Interviewer: What chemical problem does this site pose?

Designer: The target, a putative RNA polymerase sigma E protein from Deinococcus, mixes greasy helical surfaces with charged side chains, and a minibinder must accommodate both. All structures and binding effects here are a model's predictions, not measurements.

Interviewer: The target reads: MDSETQLILKLSRGDENALRDLHDLLKGRVYTLALEMLKSPQDAEEVLQDTFVKLYHHAREFSPHIHAPRAFIYTIARRECLNRIRAQKARPLNAGLDLTEHDHLASTPFSDPEDRVTVDHAMNHLNALDQHLIHDAFFEGYTHDELSSRYRLPLGTIKTRLRRALSAMKKALEGKG

The starting binder, our first reference, reads: SEEEREEFLREARERIAELAREGKISPEEARMLNFFVEEFVKKNGKEFGVDSLIEILRFELGL

Does predicted binding rise, fall or hold with glutamine in place of binder Glu39 and leucine in place of Glu60?

Designer: It rises greatly, making this variant the reference. Both positions keep their aromatic partners, target Phe139 and Phe138 respectively, though position 60 loses its salt bridge to target Arg78. Uncharged side chains may suit those rings better, but the pose shifts and neither change can take sole credit.

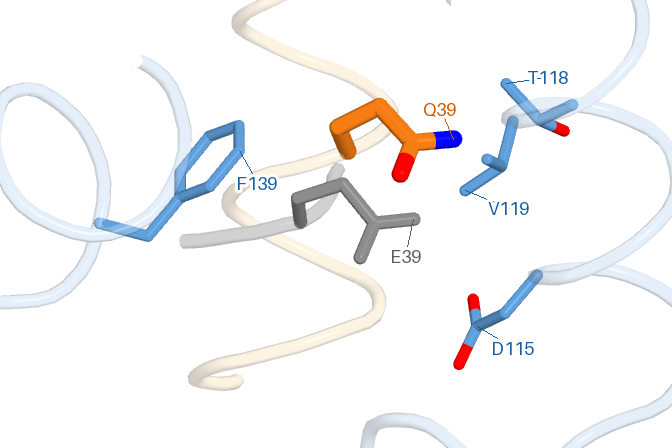
Glutamine in place of Glu39 near target Val119 and Phe139, with the old side chain gray, the new orange and the target blue. Dashes in these pictures mark polar contacts in a single prediction; the discussion ignores those that don't recur across predictions.

Interviewer: Does tryptophan in place of Glu47 outperform that reference?

Designer: No, it is predicted to underperform. This loop glutamate touches target Met37 and pairs with Arg78. Tryptophan reaches both, plus Leu33, but the added surface apparently cannot replace the salt bridge.

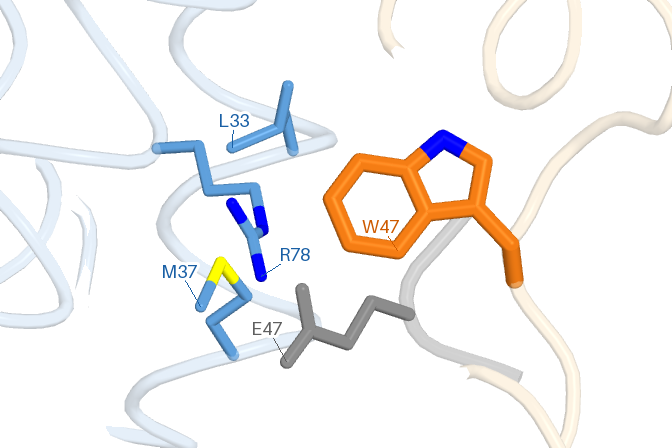
Tryptophan in place of Glu47, with target Leu33, Met37 and Arg78.

Interviewer: Would valine in place of Phe40 be a step backward?

Designer: Yes, modelled binding worsens. From the second helix, phenylalanine spans target Arg78 and Phe139. Valine keeps only Phe139, presumably being too short for both.

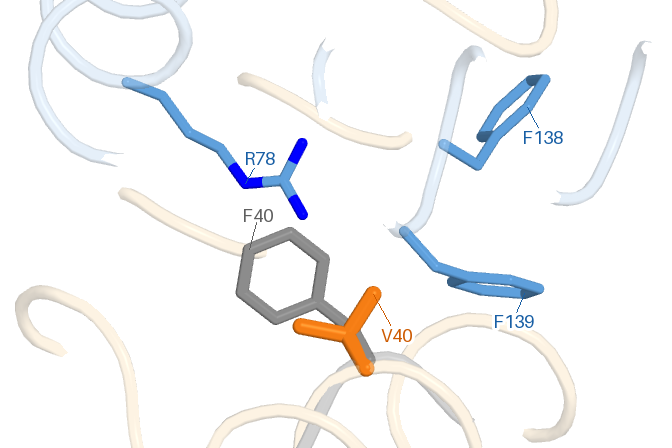
Valine in place of Phe40, with target Arg78, Phe138 and Phe139.

Interviewer: True or false: lysine in place of Glu28 boosts affinity.

Designer: False; predicted affinity drops sharply. This second-helix glutamate lies against target Lys170, though near the like-charged Glu174. Lysine might repel Lys170, but the model cannot place this variant reliably, so the cause is uncertain.

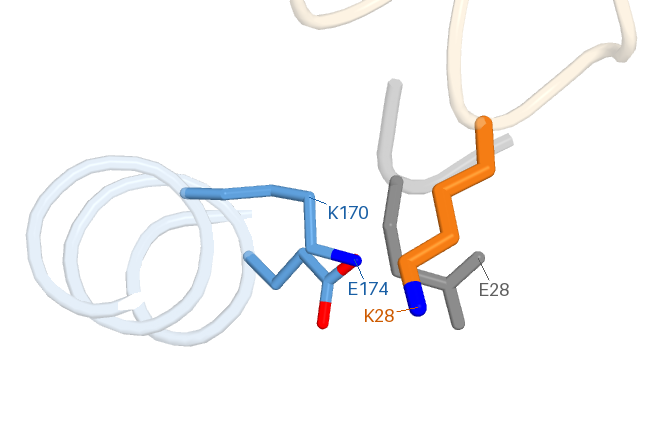
Lysine in place of Glu28, with target Lys170 and Glu174.

Interviewer: Would phenylalanine in place of Ile56 make the binder better?

Designer: Probably not; it looks worse in the prediction. Isoleucine, on the third helix, rests against target Tyr74. The ring also reaches Arg78, but the pose shifts, suggesting too much bulk.

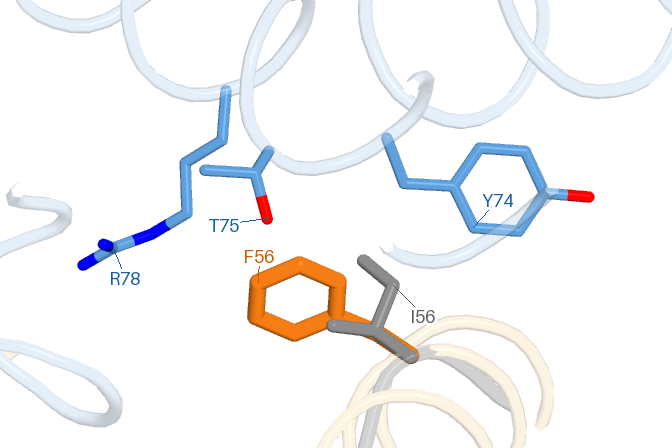
Phenylalanine in place of Ile56, with target Tyr74, Thr75 and Arg78.

Interviewer: Is complex formation favoured by glutamate in place of Ser52?

Designer: Favoured, the model says, and this becomes the reference. Serine, on the third helix, only grazes target Tyr74. Glutamate lies along Tyr74 and Leu33 and forms a salt bridge with target Arg29, so both reach and charge plausibly help.

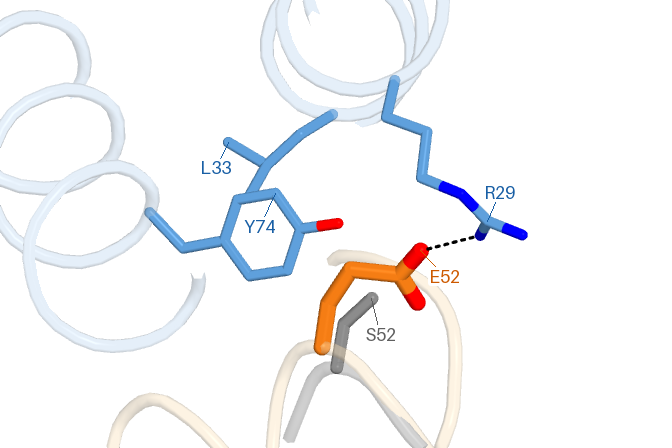
Glutamate in place of Ser52, with target Arg29, Leu33 and Tyr74.

Interviewer: How would you classify leucine in place of Phe36?

Designer: Predicted binding is greatly decreased. This second-helix ring nestles among target Ile134, Phe138, Phe139, Leu166 and Met169. Leucine yields no trustworthy arrangement; though hydrophobic, it probably cannot fill that pocket.

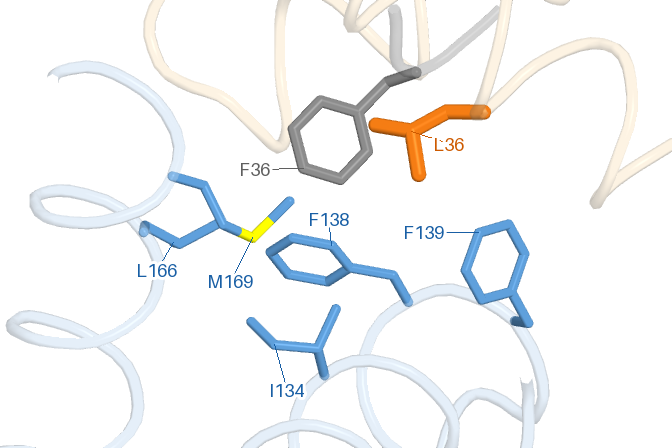
Leucine in place of Phe36, with target Ile134, Phe138, Phe139, Leu166 and Met169.

Interviewer: Does lysine in place of Glu28 outperform the current reference?

Designer: No, it is expected to underperform. Here lysine does form a salt bridge with target Glu174, but loses glutamate's contact with Lys170. Relieving an apparent repulsion seems not to repay that loss.

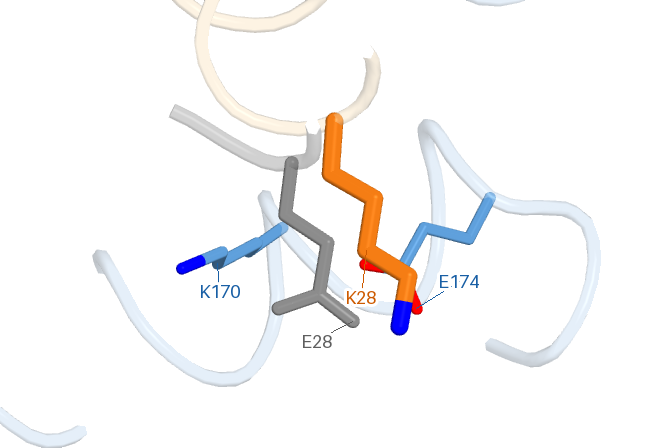
Lysine in place of Glu28, with target Lys170 and Glu174.

Interviewer: Would methionine in place of Arg31 set the binder back?

Designer: Yes, predicted binding worsens greatly. This second-helix arginine only brushes target Leu173 and Glu174, while methionine sits more fully against Leu173. The contacts don't explain the drop, although losing positive charge near Glu174 might contribute.

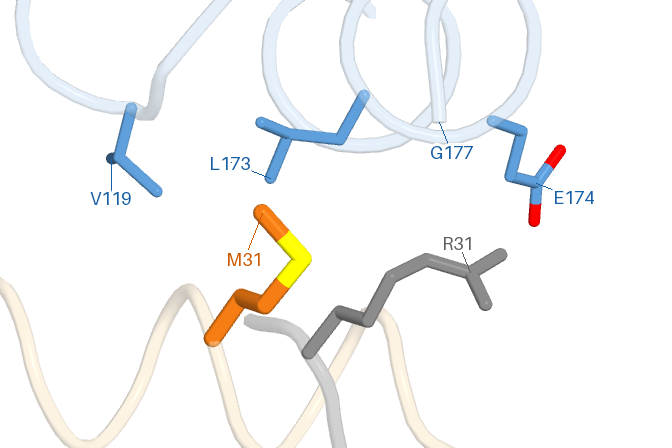
Methionine in place of Arg31, with target Val119, Leu173, Glu174 and Gly177.

Interviewer: True or false: methionine in place of Glu52 raises affinity.

Designer: False; computed affinity goes down. Methionine still meets target Arg29, Leu33 and Tyr74 but forms no salt bridge, suggesting that glutamate's charge matters beyond its reach.

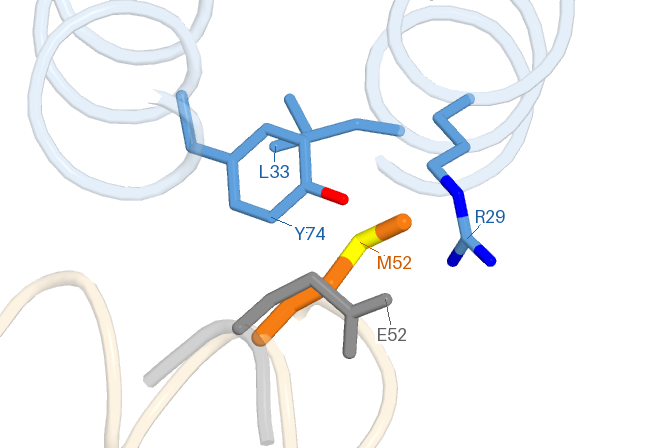
Methionine in place of Glu52, with target Arg29, Leu33 and Tyr74.

Interviewer: Would valine in place of Leu61 improve things?

Designer: Probably not; the prediction looks far worse. Leucine, late in the third helix, contacts target Phe138 and Leu166. Valine loses the former and scarcely reaches the latter, probably leaving a hydrophobic gap.

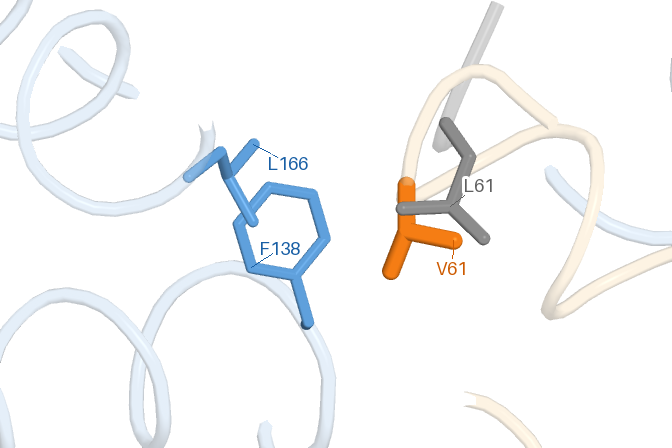
Valine in place of Leu61, with target Phe138 and Leu166.

Interviewer: Is the complex favoured by glutamate in place of Phe48 together with alanine in place of Leu63?

Designer: It is predicted to be strongly disfavoured, with no dependable binding geometry. The loop's Phe48 covers target Leu33, Met37 and Arg78, whereas terminal Leu63 just skims target Ile66. Swapping the ring for a charge is the likelier cause, but the changes aren't separated.

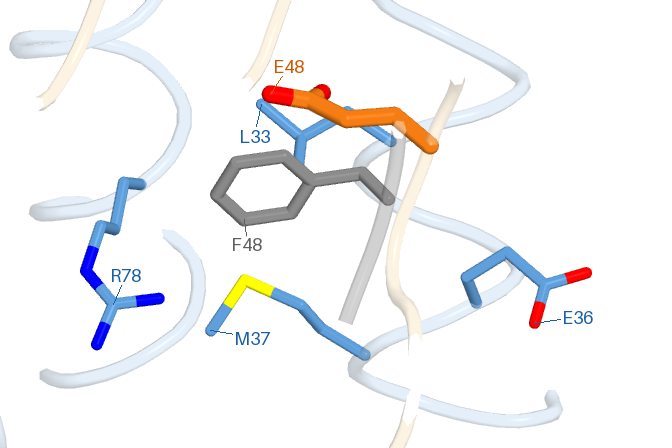
Glutamate in place of Phe48, with target Leu33, Glu36, Met37 and Arg78.

Interviewer: Is binding increased, decreased or unchanged by valine in place of Ile56?

Designer: Increased, by prediction, and this becomes the reference. Isoleucine here touches target Tyr74 and Arg78; valine touches Tyr74 and Ala71. Elsewhere, binder Lys42 gains a salt bridge to target Asp112, and binder Arg31 settles against target Glu174 and Lys176. Given phenylalanine's result, a smaller side chain may seat this helix better.

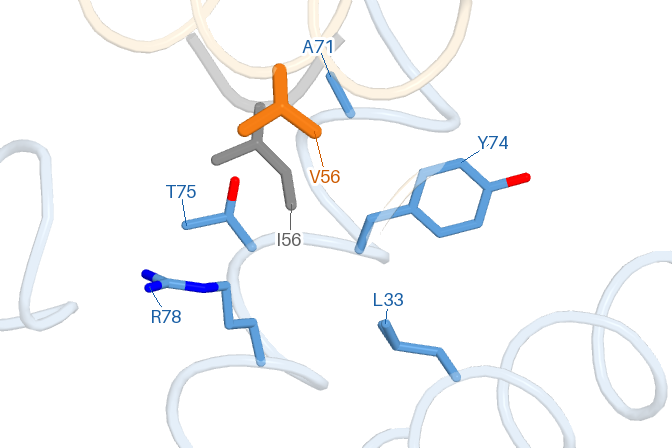
Valine in place of Ile56, with target Ala71, Tyr74 and Arg78.

Interviewer: Does alanine in place of Glu55 beat that reference?

Designer: No, it falls far short in the model. Glutamate leans on target Ala71, which alanine hardly reaches. Binder Val56 also loses target Tyr74, and binder Phe59 loses target Ala68, so Glu55 may help position the third helix.

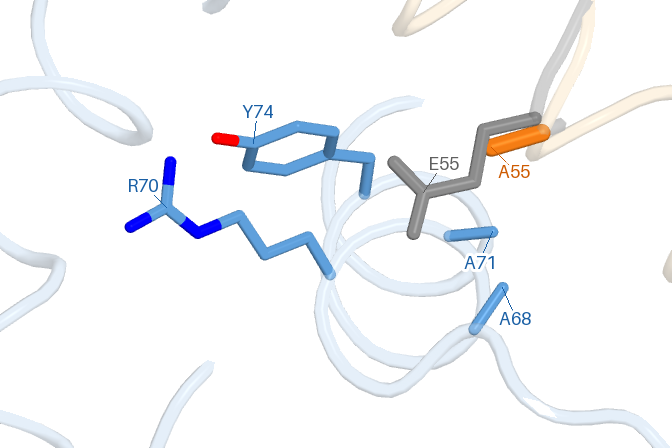
Alanine in place of Glu55, with target Ala68, Arg70, Ala71 and Tyr74.

Interviewer: Would glutamine in place of Phe36 be a step backward?

Designer: Yes, a large predicted one, with no convincing placement of the binder. A polar amide seems ill suited to the greasy pocket around target Phe138 and Leu166. Since leucine also fares badly, the ring's size and shape probably matter.

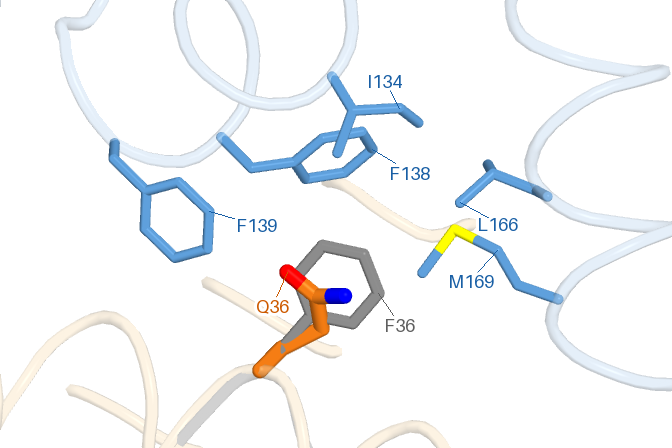
Glutamine in place of Phe36, overlaid on the earlier pose, with target Ile134, Phe138, Phe139, Leu166 and Met169.

Interviewer: True or false: tyrosine in place of Glu47 boosts affinity.

Designer: False; expected affinity falls steeply. Tyrosine keeps target Met37 but loses Arg78 altogether. Like tryptophan, it gives up the salt bridge, which points to a need for negative charge.

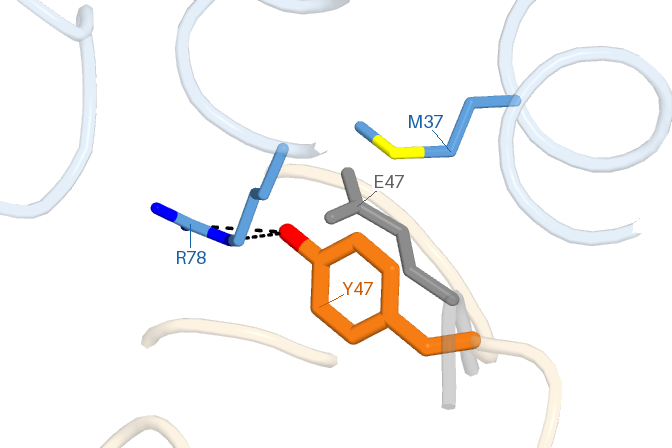
Tyrosine in place of Glu47, with target Met37 and Arg78.

Interviewer: Which design comes out best?

Designer: The one carrying Gln39, Glu52, Val56 and Leu60, predicted to bind far better than the start, with a confidently modelled interface: SEEEREEFLREARERIAELAREGKISPEEARMLNFFVEQFVKKNGKEFGVDELIEVLRFLLGL

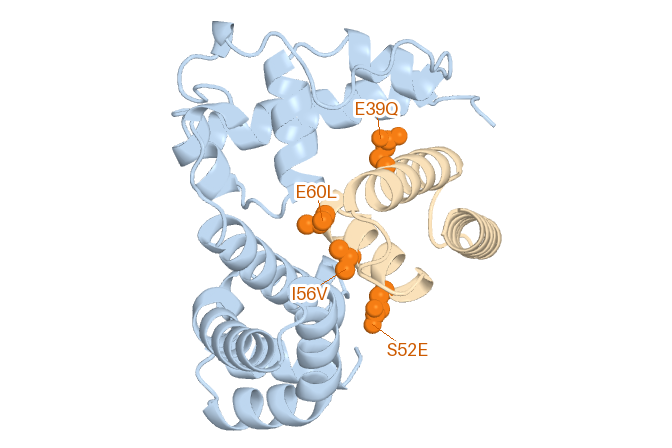
The final complex, target pale blue and binder pale orange, with side chains that differ from the start as orange spheres.

Interviewer: So what does this target want from a binder?

Designer: The predictions favour a hydrophobic centre: binder Phe36 in the pocket around target Phe138, Phe139 and Leu166, with Leu61 alongside and Phe40 spanning target Arg78 and Phe139. Around it, they favour binder glutamates at 47 and 52, paired with target Arg78 and Arg29, and compact valine at 56 against target Tyr74. Binder Gln39 and Leu60 are supported as a pair. Glu28, Arg31 and Glu55 look worth keeping, as more tentatively does Phe48.

They argue against shrinking those central side chains, adding bulk at 56, reversing the charge at 28, or trading the salt bridges at 47 and 52 for hydrophobic contact.